Interviewer: What surface of the target does this binder cover?

Designer: It covers two helices of a bacterial putative isochorismatase, a patch rich in alanine and valine, with charged residues along its edge and in a neighbouring loop. Every verdict on binding here is a prediction, with structures and outcomes alike computed rather than measured.

Interviewer: The target sequence is: MPETLEMPEGGFLGELTELRARFARSGMVRRIGWGERPAVVVVDLIRGFTDPACPLGGELGEVVEATGALLVAARAAGVPVFWAMVRYRPDMGDAGVWPAKIPAQRLLVEGGPWVELDERLDARPQDDRVVKKHASAFLGTDLDVRLRRLGVDTVLVAGATTSGCVRASVVDACGLGFRPIVVREAVGDRAPLVHEVSLFDLDAKYADVEDLATVVARLAGEPR

The binder is a nanobody, and it starts as: EVQLLESGGGEVQPGGSLRLSCAASGFTGRIYIQSWYRQAPGKQREWVSTIIPGFSPAYAESVKGRFTISRDNAKNTLYLQMSSLRAEDTAVYYCARIIREVIGGVKYEYKVWGQGTLVTVKP

Here is the predicted structure of the unmutated complex.
């Protein structure tokens, strides 16, 4: 049991704040900013990750609620929504080596209950859906082609987990030339320590981490 | 049809306070996101504040610490408490809401704007 996983009374978060200031002085932590054409990319808000009854799952109800609010603003603004969802064939022949590292990944089979989108999310038939086999939503998929076809230059990222599929997807989005905006309240992880360190690192190097209300205000107030 | 009506604007001295209200009528949908915007003469409309149920309010940097957004669900009213007002706060203030309605079985989200209320902070 790691004794440092408990969130201290601001000491740990204060250290991250200080470290961010040091990174900024070294030329990191600069803002990428939004481009002109955003899309929402929701990573792995499937029952396997949002339902604590699943061994892969966590208490992500607040992440689901925040993602819901983001989607309301996105739809009102005419911003497209993409769902990236990990799902394997029943024979696991498309899973690669990841199940050797995380055997519970074998629960994420086509036809099973854990690969379904969390039913609290208002997914719609016109939304775009991408099946992925790896942590990144871009690796081995055509997500980048789909986004570019719509002229998307900015990806508003929601999903699970912050340190896992969200991180991998954000790093790839950045490397592919998209402007990644991580919506703070709409991403989550199994442990608060891992979540906060991952947000810090993403914000320092690959993306802009923005509060939900700021993202929503930008969507609601921006000219079309 | 949903209509939003702002009130509470007027003239005030620098350092003064005003409370703006935004009442909704004709509302049959669900309110998700409520915001204040402002537009100074000859300038583009700018965001002021947003409140989302269940989440902390957000503010533009220029108004942090001076303005407070709040809501009264029973009265279906959004408020903006403004204090320490400055000349640069002179603008027409608009409320906006994003609502969801169901039309023909389809969920539909859209933004509704109010008509605005003038706030003048004397030089």
């Amino acid at each position: 049991m790691p004794e440092t996983l408990e969130m201290p009374e601001g000491g740990f978060l204060g250290e991250l704040t200080e470290l961010r200031a040091r990174f900024a002085r070294s030329g990191m932590v600069r803002r990428i900013g939004w481009g002109e054409r955003p899309a929402v990319v929701v990573v792995d808000l499937i029952r396997g990750f949002t339902d604590p009854a699943c061994p892969l799952g966590g208490e992500l109800g607040e992440v689901v609620e925040a993602t819901g609010a983001l989607l309301v603003a996105a739809r009102a603004a005419g911003v497209p929504v993409f769902w990236a969802m990990v799902r394997y064939r029943p024979d696991m022949g498309d899973a690669g080596v990841w199940p050797a590292k995380i055997p519970a990944q074998r629960l994420l089979v086509e036809g099973g209950p854990w690969v379904e989108l969390d039913e609290r999310l208002d997914a719609r038939p016109q939304d775009d859906r991408v099946v992925k086999k790896h942590a990144s939503a871009f690796l081995g998929t055509d997500l980048d082609v789909r986004l570019r076809r719509l002229g998307v230059d900015t990806v508003l990222v929601a999903g699970a987990t912050t340190s896992g599929c969200v991180r991998a997807s954000v790093v790839d989005a950045c490397g592919l030339g998209f402007r990644p905006i991580v919506v703070r309240e709409a991403v989550g992880d199994r442990a608060p320590l891992v979540h906060e360190v991952s947000l810090f690192d993403l914000d320092a190097k690959y993306a802009d981490v923005e509060d939900l209300a700021t993202v929503v205000a930008r969507l609601a107030g921006e000219p079309r | 049809e949903v209509q939003l009506l702002e009130s509470g604007g007027g003239e005030v001295q620098p350092g003064g306070s005003l409370r703006l209200s935004c009442a909704a009528s004709g509302f049959t949908g669900r309110i998700y996101i409520q915001s204040w915007y402002r537009q100074a003469p000859g300038k583009q409309r700018e965001w002021v504040s947003t409140i989302i149920p269940g989440f902390s309010p957000a503010y533009a940097e220029s108004v942090k610490g001076r303005f407070t957004i709040s809501r009264d669900n029973a009265k279906n009213t959004l408020y903006l408490q403004m204090s320490s007002l400055r000349a640069e706060d002179t603008a027409v203030y608009y409320c906006a809401r994003i609502i969801r309605e169901v039309i023909g079985g389809v969920k539909y989200e859209y933004k509704v704007w109010g008509q605005g209320t003038l706030v003048t902070v004397k030089p």

How do they meet?

Designer: Numbering runs sequentially along each chain, without an antibody scheme. The binder's CDR1 rests on target V72, A73 and V216, while CDR2 reaches from E65 to L212 and A213. Framework residues Y37 and W47 cover target G221 and A217. CDR3 lies across A76 and extends to the target loop bearing D122 and R124. Each design is compared with the best so far, the parent.

Interviewer: What does T to S at position 50 do?

Designer: T50, in CDR2, only grazes target A213 and A217. The change is predicted to be severely damaging. No reliable binding arrangement emerges, so threonine's methyl group may matter more than its light contacts suggest.

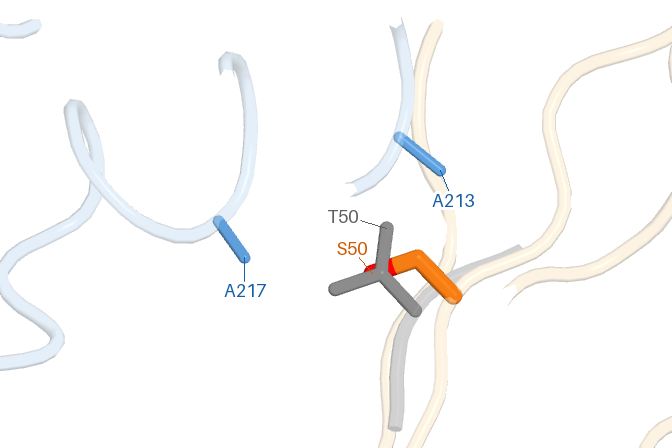
T to S at position 50 beside target A213 and A217, with the old side chain gray, the new one orange and target residues blue. Only one of the repeated predictions is pictured each time, with dashes for its possible hydrogen bonds; only those that persist from model to model count as bonds in the text.

Interviewer: And T to Y at position 50?

Designer: This puts a ring where threonine skims A213 and A217. It too is predicted to be severely damaging, and the binder cannot be placed with confidence. Since both smaller and larger residues fail, I infer a tight space that threonine fits.

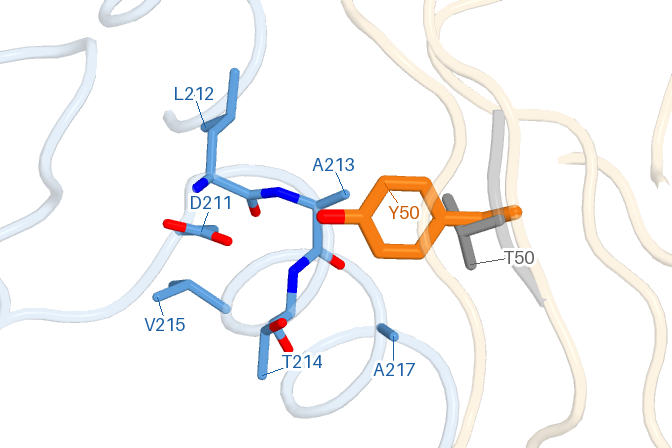
T to Y at position 50, laid onto the parent's pose, near target A213, T214 and A217.

Interviewer: What about G to R at position 54?

Designer: This CDR2 glycine has no consistent contact with the target. The change is predicted to be advantageous, and the design becomes the parent. R54 lies against target E65 and forms a salt bridge with it, although binder K107 loses its backbone hydrogen bond to target R124. The gain probably comes from giving that acidic edge a polar partner.

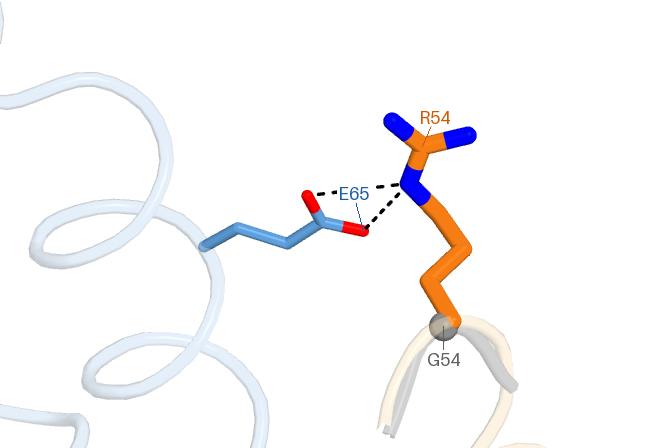
G to R at position 54, with target E65.

Interviewer: How does E to Q at position 109 fare?

Designer: E109, in CDR3, rests on target V72, R75 and A76 and forms a salt bridge with R124, close to the like charge of D122. The prediction is a severely damaging change, with no dependable pose. Glutamine keeps the size but drops the charge, which suggests that pairing with R124 matters.

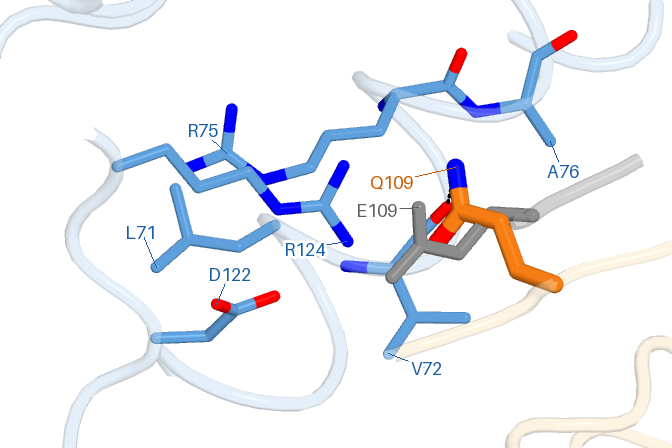
E to Q at position 109, with target V72, R75, A76, D122 and R124.

Interviewer: And E to D at position 109?

Designer: This shortens the acid that pairs with target R124. It is predicted to be damaging, though less so. Aspartate keeps the same partners, while binder K107 stops leaning on R124 and binder R100 settles against target D122. Shorter reach may strain the loop, but the contacts give no clear explanation.

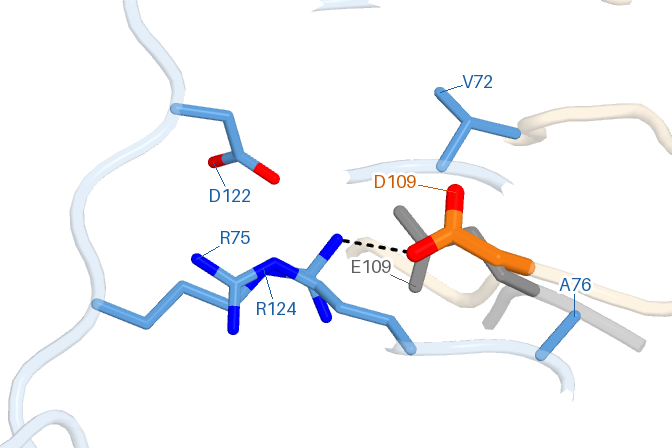
E to D at position 109, with target V72, R75, A76, D122 and R124.

Interviewer: What happens with K to R at position 111?

Designer: K111, in CDR3, touches target A220 and hydrogen bonds to its backbone. Arginine is predicted to be tolerated, with no real difference, so the parent stays. It keeps the touch without the hydrogen bond, suggesting that this bond is dispensable.

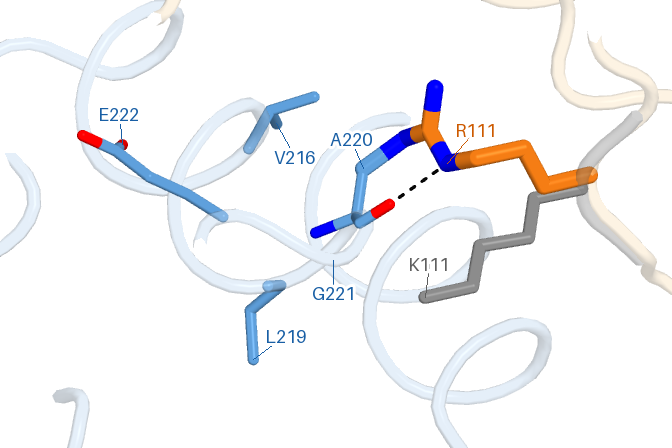
K to R at position 111, with target L219, A220, G221 and E222.

Interviewer: And Y to L at position 110?

Designer: This CDR3 tyrosine just brushes target A76. The change is predicted to be tolerated but neutral, and is not kept. Leucine makes no lasting contact, and binder Y37 loses a hydrogen bond to the backbone of target A217. The ring at 110 apparently contributes little.

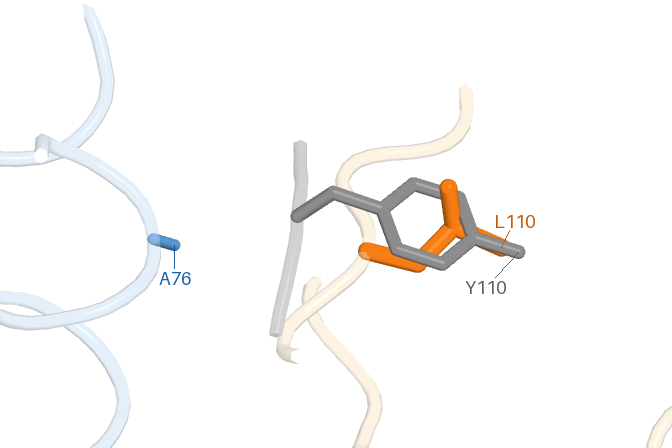
Y to L at position 110, with target A76.

Interviewer: What about Y to M at position 32?

Designer: Y32, in CDR1, sits against target V72. Methionine is predicted to be advantageous, and joins R54 in the new parent. It still touches V72, but the packing around it shifts: binder I33 gains V72 and loses A73, I98 gains A76, and W47 takes over target A213 from T50 and I52. A flexible, nonpolar side chain may let the binder settle better on the helices.

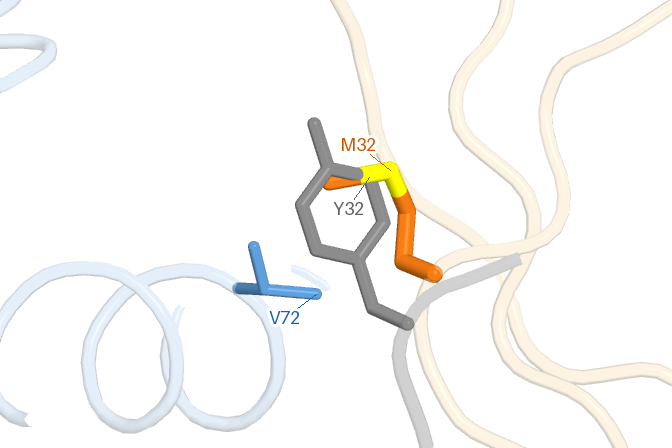
Y to M at position 32, with target V72.

Interviewer: How does R to N at position 100 turn out?

Designer: R100, in CDR3, forms a salt bridge with target D122 while lying near the positive R124. The change is predicted to be damaging. Asparagine has no stable contact with the target, so losing the bridge seems to outweigh any relief from repulsion.

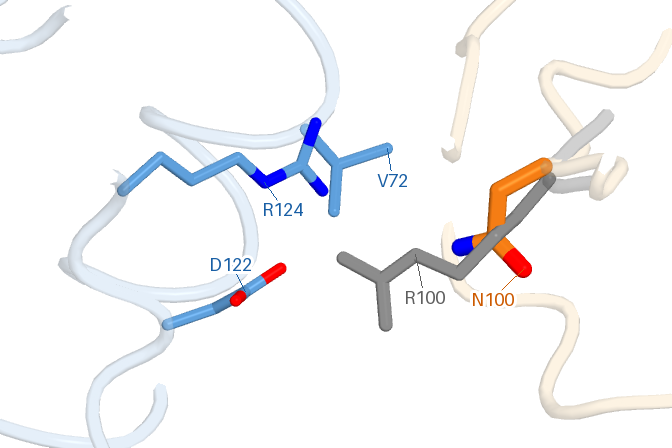
R to N at position 100, with target V72, D122 and R124.

Interviewer: What does E to Q at position 109 do in this parent?

Designer: E109 still lies on target V72, R75 and A76 and pairs with R124. Again the change is predicted to be severely damaging. Here a pose emerges, with glutamine touching V72 and hydrogen bonding to its backbone, but the other partners are gone, and binder Y37 loses its hold on target A217 and G221. A neutral hydrogen bond appears to be a poor substitute for the charge pair.

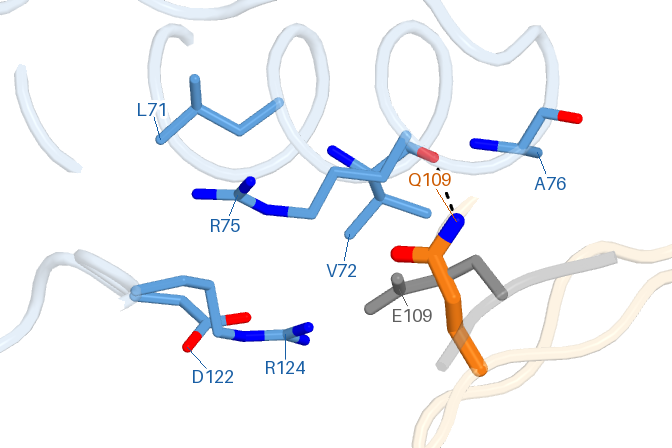
E to Q at position 109, with target V72, R75, A76, D122 and R124.

Interviewer: And R to Y at position 100?

Designer: An aromatic ring replaces the arginine that bridges to target D122. This is predicted to be damaging. Tyrosine makes only glancing contact with D122 and R124. Taken with asparagine, it suggests that neither bulk nor polarity replaces a long, positive side chain.

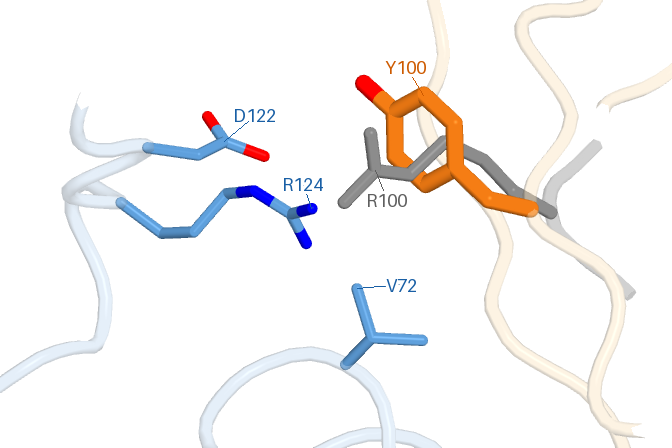
R to Y at position 100, with target V72, D122 and R124.

Interviewer: What about E to R at position 109?

Designer: That reverses the charge facing target R124. It is predicted to be severely damaging, and no credible complex results. Arginine would sit near target R75 and R124 and binder R100, so repulsion is a likely cause.

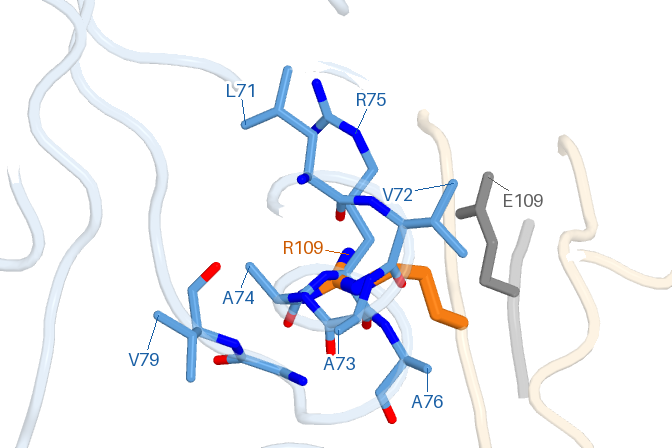
E to R at position 109, laid onto the parent's pose, near target V72, R75 and A76.

Interviewer: How does I to F at position 33 fare?

Designer: I33, in CDR1, touches target V72 and V216, spanning the helices. Phenylalanine is predicted to be damaging. It keeps those partners and adds A69 and A73, but binder I98 loses contact with V72. The ring may crowd its neighbour, so touching more of the target need not mean a better fit.

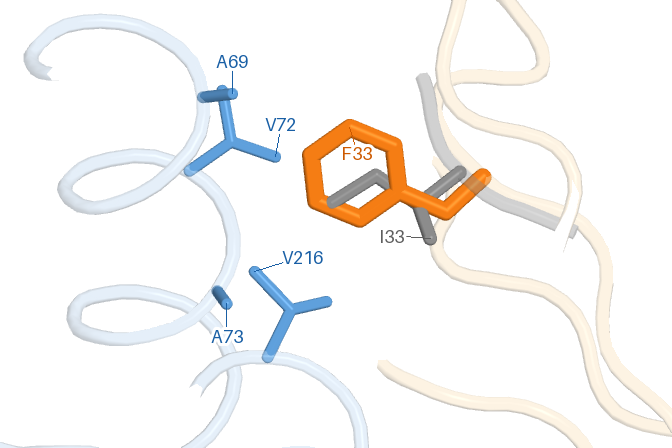
I to F at position 33, with target A69, V72, A73 and V216.

Interviewer: And Y to Q at position 108?

Designer: Y108, in CDR3, scarcely reaches target R124. The change is predicted to be tolerated, leaving the design level with the parent, which stays. Glutamine has no persistent contact, while binder K111 gains a hydrogen bond to the backbone of target A220. Position 108 looks peripheral.

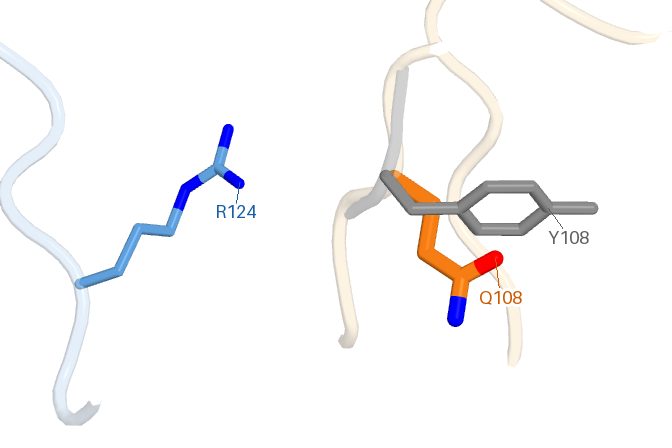
Y to Q at position 108, with target R124.

Interviewer: What happens with E to Y at position 109?

Designer: The glutamate spanning target V72, R75, A76 and R124 gives way to a ring. The predicted effect is severely damaging. Tyrosine preserves the helix contacts and hydrogen bonds to target D122, but the bridge to R124 disappears, as does the one from binder R100 to D122. Packing alone seems unable to replace that charged network.

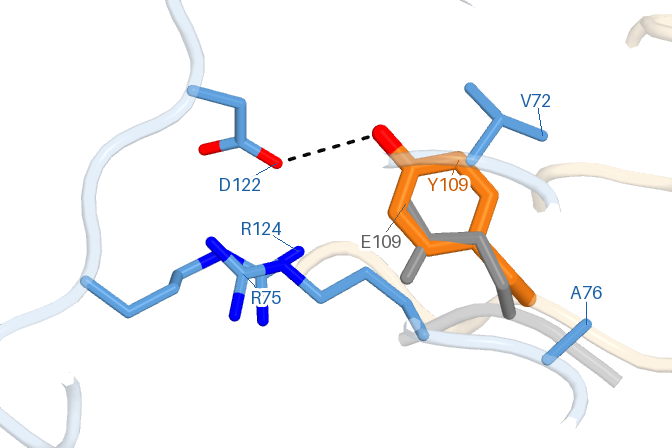
E to Y at position 109, with target V72, R75, A76, D122 and R124.

Interviewer: And E to D at position 109 in this parent?

Designer: The acid paired with target R124 is shortened, now with M32 present. Here it is predicted to be tolerated, with no clear gain, so glutamate stays. Aspartate retains the helix contacts and the salt bridge. Charge appears to matter more than length, though the contacts do not settle why the two parents respond differently.

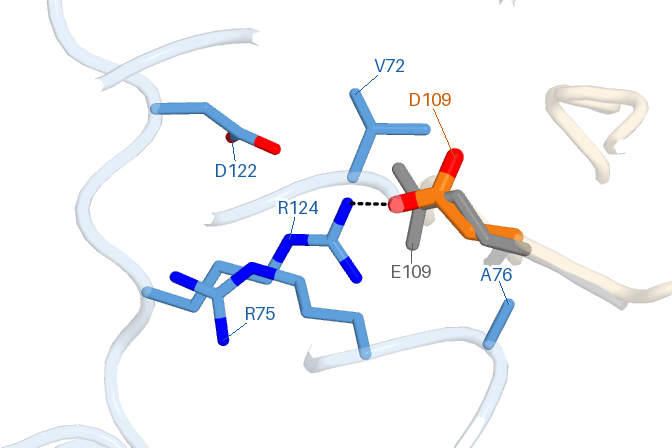
E to D at position 109, with target V72, R75, A76, D122 and R124.

Interviewer: What about R to H at position 54?

Designer: R54 lies against target E65 in a salt bridge. Histidine is predicted to be tolerated, faring about equally, and the parent is retained. It touches E65 and hydrogen bonds to it, so a polar partner may suffice without a full positive charge.

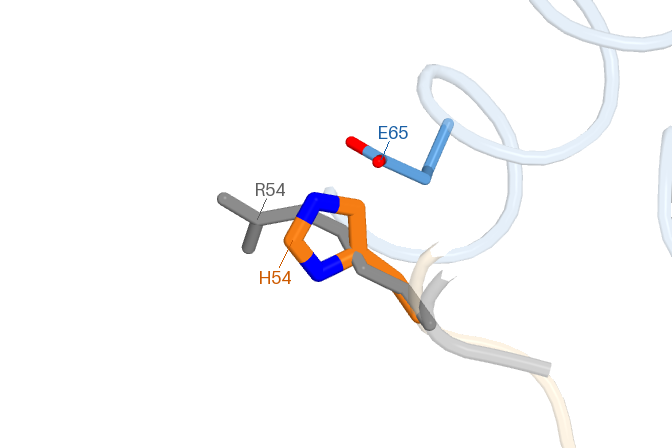
R to H at position 54, with target E65.

Interviewer: Which design comes out best overall?

Designer: The one combining G to R at position 54 with Y to M at position 32, whose predicted binding ranks far above the start, with a confidently modelled interface. Its sequence is: EVQLLESGGGEVQPGGSLRLSCAASGFTGRIMIQSWYRQAPGKQREWVSTIIPRFSPAYAESVKGRFTISRDNAKNTLYLQMSSLRAEDTAVYYCARIIREVIGGVKYEYKVWGQGTLVTVKP

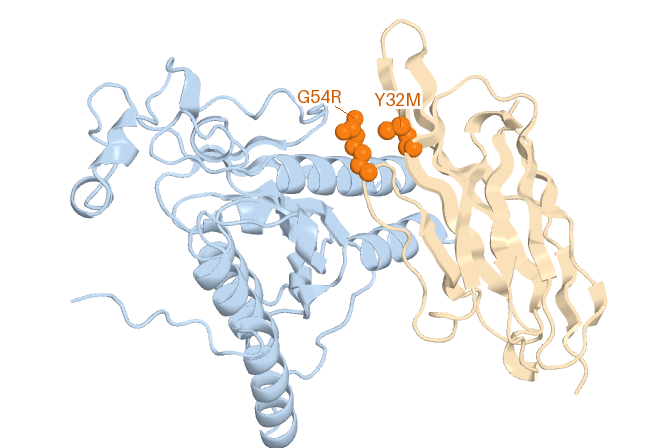
The whole final complex, with the target pale blue, the binder pale orange, and the changed side chains M32 and R54 as orange spheres.

Interviewer: What does this target want from a binder?

Designer: The predictions favor a closely fitted nonpolar face over the helices, with methionine over tyrosine at binder position 32, isoleucine over phenylalanine at 33, and threonine kept at 50. Binder Y37, W47, I52, F55 and I98 complete that face, though no design varies them.

At the edges, they favor complementary partners: an acid at 109 for target R124, most dependably glutamate, arginine at 100 for target D122, and arginine or histidine at 54 for target E65. Positions 108, 110 and 111 show some latitude. They argue against neutralizing or reversing the charge at 109, removing it at 100, trimming T50 to serine, or putting an aromatic ring at 33 or 50.